# Shaping a minibinder against an ASCH domain protein

Our target was an ASCH domain-containing protein from Bacillota, possibly one domain of a longer chain. The site combined an aromatic and aliphatic surface with neighboring strands and an acidic rim.

Target sequence: MRALSLRPDYAWEVLTGEKVFEYRTWPTKHRGDLLICATAKKIEGFISRHAIVVVEVTDCQKLSDGTYAWKLDNIRCIKPFPVKGQQRLFNVDDSLIEYPCEQDIIVIDGEEYVTDQFFDQYYEALVD

Starting minibinder, 63 residues: MSPEQRQRTLDFIDRHPEIYERFVARMQAKAAARAGDPGARLSDAELLRLFHRFLQLMDRALR

Here is the predicted structure of the unmutated complex.
Amino acid sequence: MRALSLRPDYAWEVLTGEKVFEYRTWPTKHRGDLLICATAKKIEGFISRHAIVVVEVTDCQKLSDGTYAWKLDNIRCIKPFPVKGQQRLFNVDDSLIEYPCEQDIIVIDGEEYVTDQFFDQYYEALVD
Amino acid sequence: MSPEQRQRTLDFIDRHPEIYERFVARMQAKAAARAGDPGARLSDAELLRLFHRFLQLMDRALR
């Protein structure tokens, strides 16, 4: 899968859906699945050096300031796994990507959540 | 955590106190184990922040 490294805090914002655009000084023709990875930068309360979430790149728009907005959509939670960050777009083996199974998901008020065990094991245990 | 995020989290706890109680028990057991001290505990504020982060996770990958 094509992959991109972000700051740990921005990778979290992509996961939560708070961040729907990634801004870069360079464009991409890549469309489809993108693995969002957290860089090695240690930011308290966030996961570093791991793949965090899978998204879809649906567009790349050139902005008036000459930068590029990459539109991110179709957020899919994964089991975070160790990855060495690289500059620009790089490839990660698809076999490393594991999604939550039905036992990892509960429905509360008509919304899907991961279990507290999944959160503790795969997210809170990895927070710097 | 914004005041709006805090209020939404508290409203969720009021609707589902058993979910929060189970979460607290898990986090407190982990905190005691990490410290090597069965008396070590997370504060109420820390637990609420952690629970808010837990609620932020939504899995769309099952479809």
């Amino acid at each position: 899968m094509r992959a991109l490294s972000l700051r740990p805090d921005y990778a979290w914002e992509v996961l939560t859906g708070e961040k729907v655009f990634e801004y870069r000084t360079w464009p991409t023709k890549h469309r489809g699945d993108l693995l969002i990875c957290a860089t090695a930068k240690k930011i308290e309360g966030f996961i570093s050096r791991h793949a965090i979430v899978v998204v879809e790149v649906t567009d790349c728009q050139k902005l008036s300031d000459g930068t590029y907005a990459w539109k991110l959509d179709n957020i899919r939670c994964i089991k975070p796994f160790p990855v060495k960050g690289q500059q620009r777009l790089f490839n990660v083996d698809d076999s490393l990507i594991e999604y939550p199974c039905e036992q990892d998901i509960i429905v509360i008020d008509g919304e899907e959540y991961v279990t507290d065990q999944f959160f503790d094991q795969y997210y809170e245990a990895l927070v710097d | 955590m914004s005041p709006e995020q805090r209020q939404r989290t508290l409203d969720f706890i009021d609707r589902h106190p058993e979910i929060y109680e189970r979460f607290v028990a898990r986090m407190q057991a982990k905190a005691a184990a990490r410290a090597g001290d069965p008396g070590a505990r997370l504060s109420d504020a820390e637990l609420l922040r952690l629970f808010h982060r837990f609620l932020q996770l939504m899995d769309r990958a099952l479809r």

Every structure and effect here was computed, and none rests on a binding measurement. Each mutant was built from, and compared with, the best design so far, which we called the incumbent. Swaps always refer to the binder.

## The binder's third helix and tail

We began with R53N and D59L, a pair predicted to be damaging. R53 had lain against the target's W12, F46 and F119 and hydrogen-bonded to its G45 backbone, while D59 only grazed target C77 and E112. Asparagine probably lacked arginine's reach, but the mutant could not be placed reliably, and neither swap was tested alone.

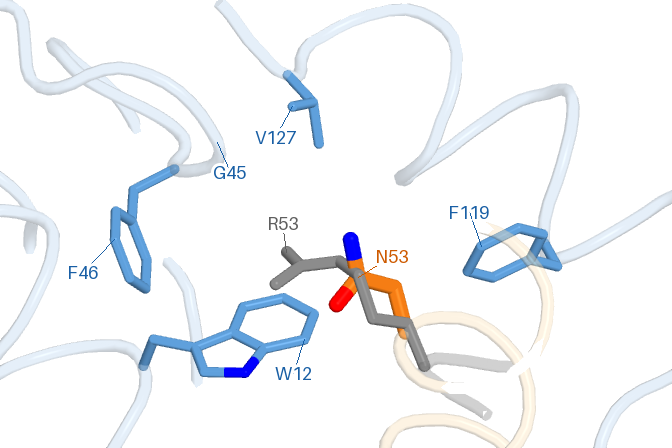
R53N near target W12, G45, F46 and F119, with the old side chain gray, the new one orange and target residues blue. Throughout, dashed lines are the polar contacts of just the one model drawn; a bond that most other predictions lack is treated as absent in the text.

Predicted affinity also decreased with H16F and Q56M. H16 had hydrogen-bonded to the target's D109, and Q56 to its W12. Both replacements gave up those polar groups, a plausible cost, although the new binding arrangement remained uncertain.

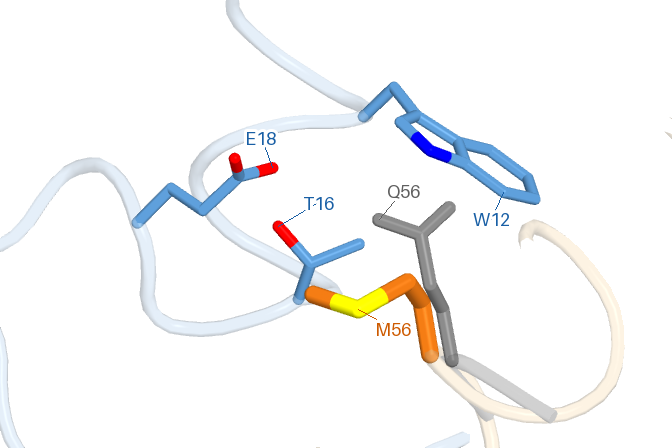
Q56M beside target W12, T16 and E18.

L57A with R60D was predicted to be deleterious, again without a dependable pose. L57 had nestled among the target's W12, L15, V114, F119 and Y123, whereas R60 merely brushed target I75 and R76. Alanine would leave much of that hydrophobic pocket empty, making it the likelier culprit.

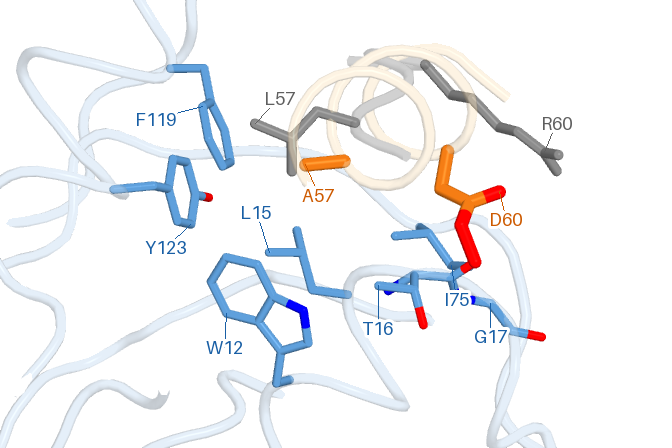
L57A and R60D with target W12, L15, I75, F119 and Y123.

D59A with L62W was predicted to be advantageous, and this mutant became the incumbent. Where aspartate had made little contact, A59 rested on the target's I105 and formed a backbone hydrogen bond with its E112. Position 62 shifted from target I105 to Y99. Farther off, binder K30 and R34 gained salt bridges to target E124, while R22 lost its bridge to target D116. Removing a negative charge beside E112 may have helped the tail settle, though the credit belonged to the pair.

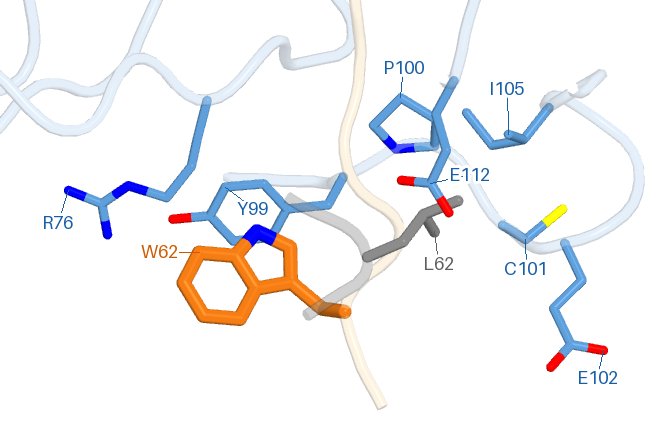
L62W near target Y99, I105 and E112.

With L57R alone, predicted affinity decreased sharply. No trustworthy pose emerged, but leucine's former surroundings suggested why: arginine would have to bury a charge among the target's L15, V114 and aromatic rings. Together with the alanine mutant, this argued for a substantial nonpolar side chain here.

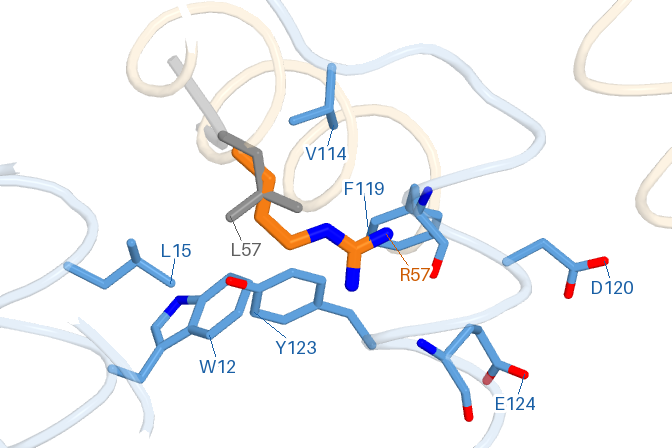
L57R laid onto the earlier design's pose, among target W12, L15, V114, F119 and Y123.

## The target's acidic rim and aromatic surface

Next came R26M and W62R, which increased predicted affinity and were both carried forward. R26 had formed a salt bridge with the target's D116; methionine instead lay along D116 and D120, and binder R22 recovered its bridge to D116. R62 traded tryptophan's contact with target Y99 for a salt bridge to E111, while the bridges to target E124 disappeared. Perhaps R22 made R26's charge redundant, leaving an arginine more useful in the tail, but the swaps were not separated.

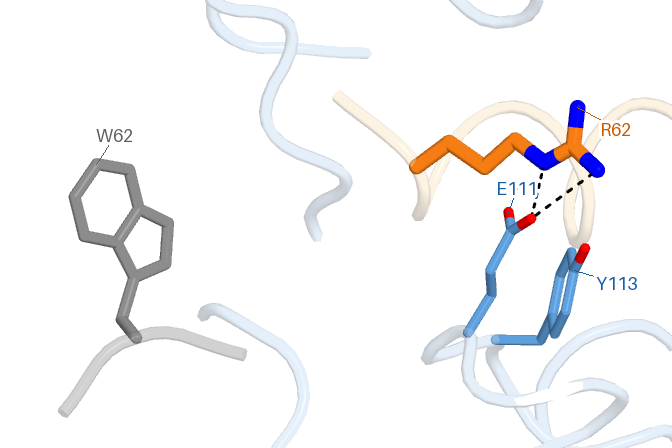
W62R near target E111 and Y113, with the old binder laid onto the new pose.

F54I with R60K was predicted to be severely damaging, and the model could not settle on a complex. F54 had covered the target's T115, D116 and F119, and R60 had leaned on its I75 and R76. Since lysine kept the charge, suspicion fell more on exchanging a broad ring for branched isoleucine.

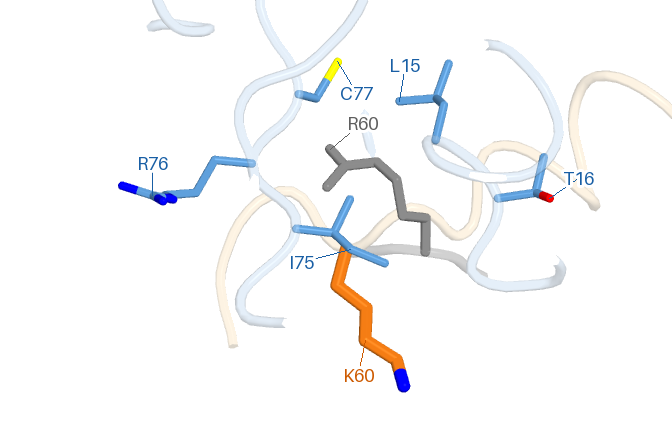
R60K laid onto the earlier design's pose, beside target I75 and R76.

I19E and R53Y together brought a large decrease in predicted affinity, with no reliable placement. I19 had touched the target's I108, a poor partner for glutamate, especially with acidic D109 next door. Tyrosine, meanwhile, probably could not reproduce R53's combination of contact with target W12 and F119 and a hydrogen bond to the G45 backbone.

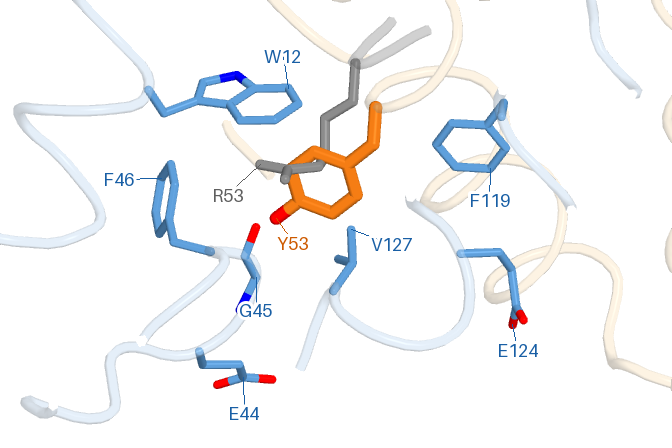
R53Y near target W12, G45 and F119.

Pairing R53Y with F23S was also predicted to be strongly deleterious, and the pose stayed unresolved. Both original residues had contacted the target's F119, and serine offered little surface to cover that ring. Although R53Y recurred, its partner could have caused the loss each time.

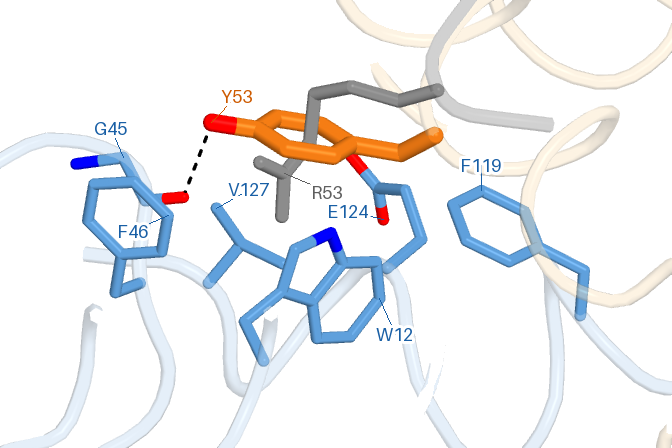
R53Y with target W12, G45, F46 and F119.

For Q56F with R60I, predicted affinity fell steeply. In the incumbent, Q56 hydrogen-bonded to the target's W12 and E18, while R60 lay against its I75 and R76. Phenylalanine could supply neither of glutamine's bonds, a possible explanation that the uncertain pose could not confirm.

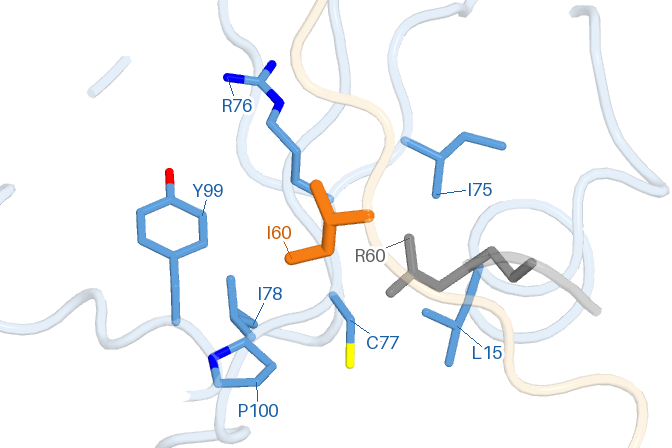
R60I laid onto the earlier design's pose, near target L15, I75 and R76.

F12A plus K30S was predicted to be highly damaging and yielded no convincing complex. F12 had rested on the target's I108, and K30 had formed a salt bridge with its D120. Shortening both presumably withdrew hydrophobic contact and charge pairing at once.

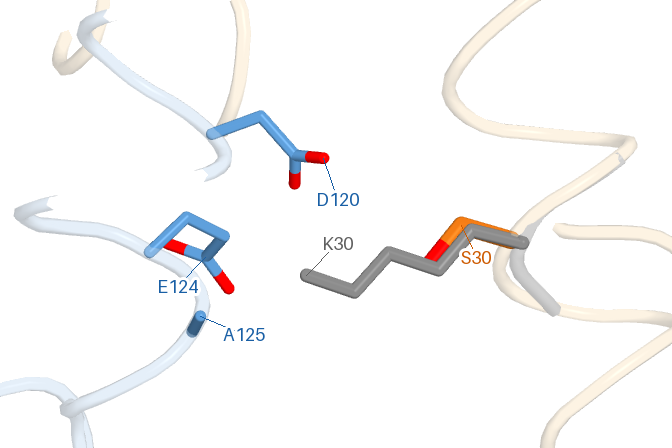
K30S laid onto the earlier design's pose, near target D120 and E124.

F23I by itself decreased predicted affinity greatly. Isoleucine contacted the target's D116 in place of F119; binder M27 also lost target D120, and F54 lost target T115. New contacts along the tail did not compensate. Hydrophobicity alone was apparently insufficient, and the reach and flat face of phenylalanine seemed to matter.

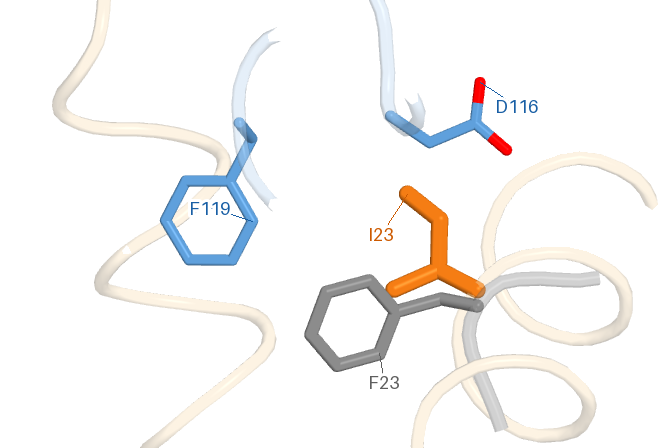
F23I beside target D116 and F119.

The single swap K30F was predicted to be deleterious. The ring still touched the target's D120 but could not keep the salt bridge. Binder R34 took up a bridge to D120 and L50 reached target E124, yet the net loss suggested that this acidic spot preferred lysine at position 30.

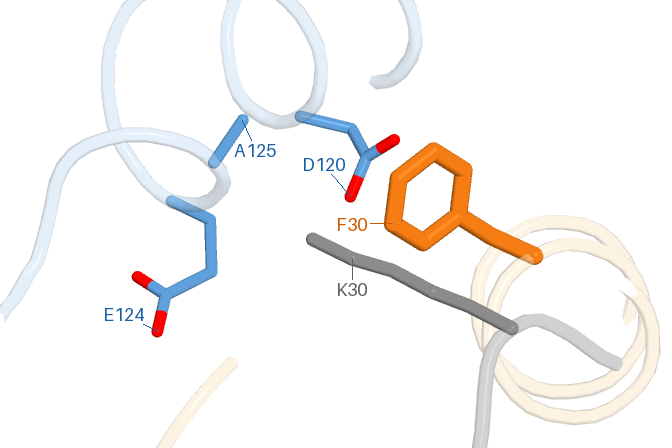
K30F near target D120, E124 and A125.

## The binder's tail and its flanking contacts

M58L with R60I was predicted to be neutral, so the incumbent stayed. Leucine preserved methionine's contact with the target's Y113, while I60 left target R76 and only skimmed I75. That tolerance pointed toward Q56F as the main problem in the earlier mutant containing R60I.

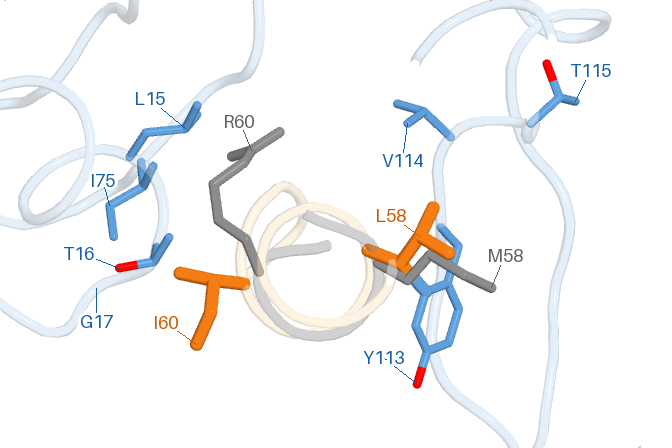
M58L and R60I with target I75 and Y113.

H16R with R60L was predicted to be very damaging. Histidine had touched the target's I108 and hydrogen-bonded to D109; arginine made a salt bridge to D109 but left I108, as did binder F12. L60 exchanged target R76 for L15 and T16 while keeping I75. Uncovering I108 may have outweighed the new contacts.

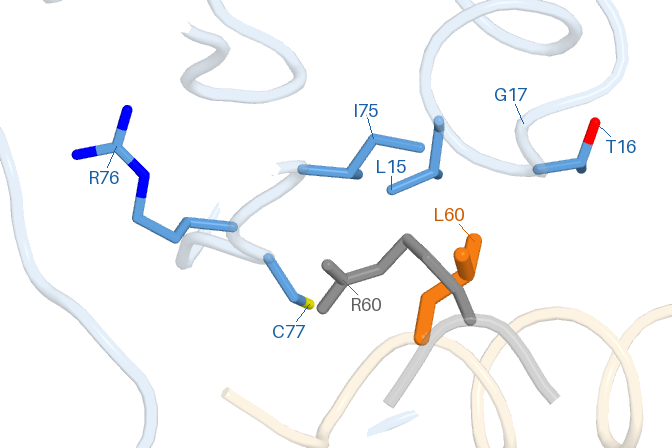
R60L near target L15, T16, I75 and R76.

Predicted affinity decreased for I19M with R60F. Methionine still met the target's I108, and F60 kept target R76 but lost I75. These modest contact changes did not clearly explain the result.

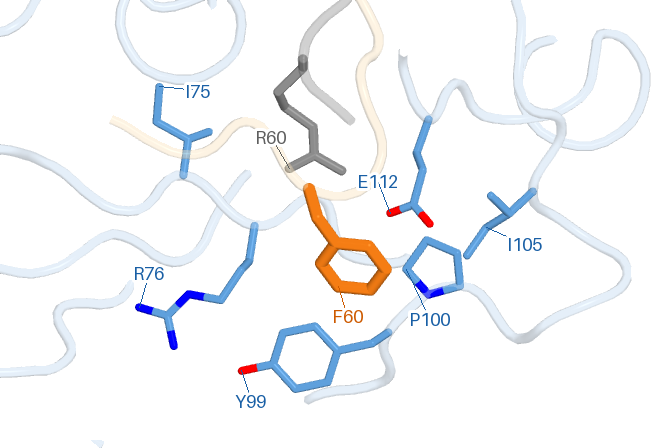
R60F near target I75 and R76, with the old binder laid onto the new pose.

The combination of I19P and M27V was predicted to be strongly deleterious. Proline retained contact with the target's I108, but valine no longer reached D120 steadily. Hydrogen bonds from binder H16 to target D109 and from Q56 to target W12 vanished too. Both replacements suit helices poorly, so distortion of the second helix was plausible.

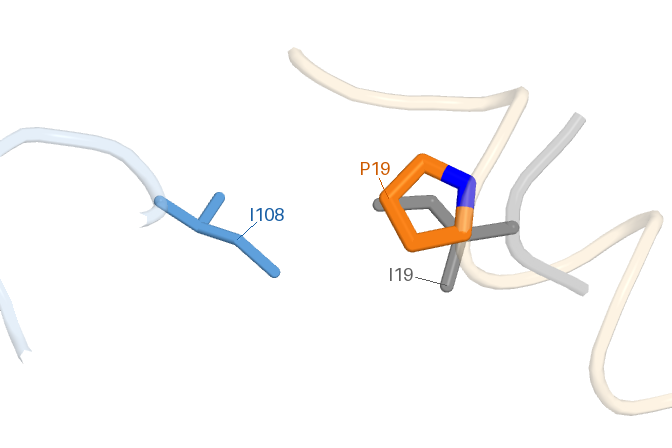
I19P beside target I108.

R53Q and Q56N, taken together, lowered predicted affinity drastically. Q53 abandoned arginine's contacts with the target's F119 and G45 and took over Q56's hydrogen bonds to W12 and E18, leaving N56 just grazing target L15 and T16. Binder M27, K30 and R34 gained contact with target E124, and M27 left D120. The shorter side chains apparently shifted the fit, leaving arginine's job undone.

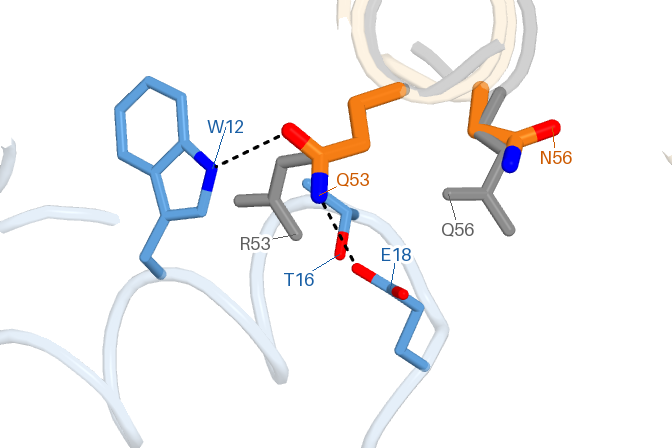
R53Q and Q56N near target W12, T16 and E18, with the old binder laid onto the new pose.

A61V was predicted to be beneficial and was kept. Alanine had scarcely reached the target's E112, whereas valine sat against I75 and formed a backbone hydrogen bond with it. Binder R60 and R62 gained hydrogen bonds to target N74, and R63 to the G17 backbone. Valine favors extended backbones, so it may have helped align the tail along the target.

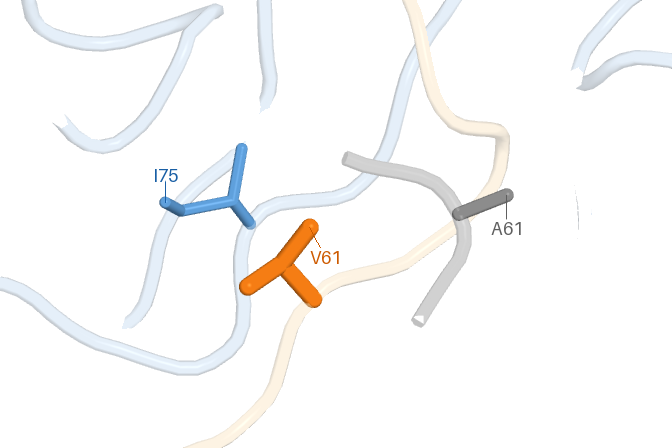
A61V beside target I75, with the old binder laid onto the new pose.

## The whole interface

That mutant was the best design overall, differing from the start by R26M, D59A, A61V and L62R. Its predicted affinity was far higher than the starting design's, and its interface was modelled with confidence.

Final sequence: MSPEQRQRTLDFIDRHPEIYERFVAMMQAKAAARAGDPGARLSDAELLRLFHRFLQLMARVRR

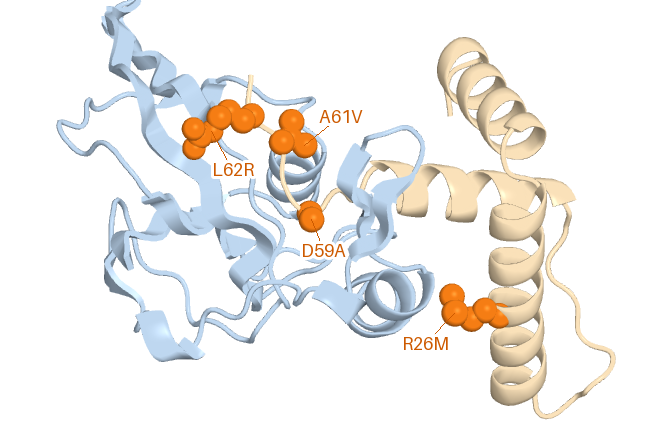
The final complex, with the target pale blue, the binder pale orange and side chains that differ from the start as orange spheres.

At the center, the predictions favored a binder with L57 in the pocket formed by the target's L15, V114, F119 and Y123, and F23 against target F119. Paired swaps also supported keeping aromatic F54, long R53 reaching the target's G45 backbone, and polar Q56 near its W12 and E18. Binder F12, H16 and I19 covered target I108.

Along the rim, they favored positive charge facing the target's acids, most directly K30 opposite D120, with R15 and R22 pairing with target D109 and D116. Methionine could serve at position 26. In the tail, they favored small, uncharged A59 and branched V61, both making backbone hydrogen bonds to the target, with arginine at 62. Positions 58 and 60 allowed some latitude.

The predictions argued against charging or hollowing out the leucine pocket, shrinking the aromatic contacts, replacing hydrogen-bonding side chains with nonpolar ones, and putting proline in the second helix.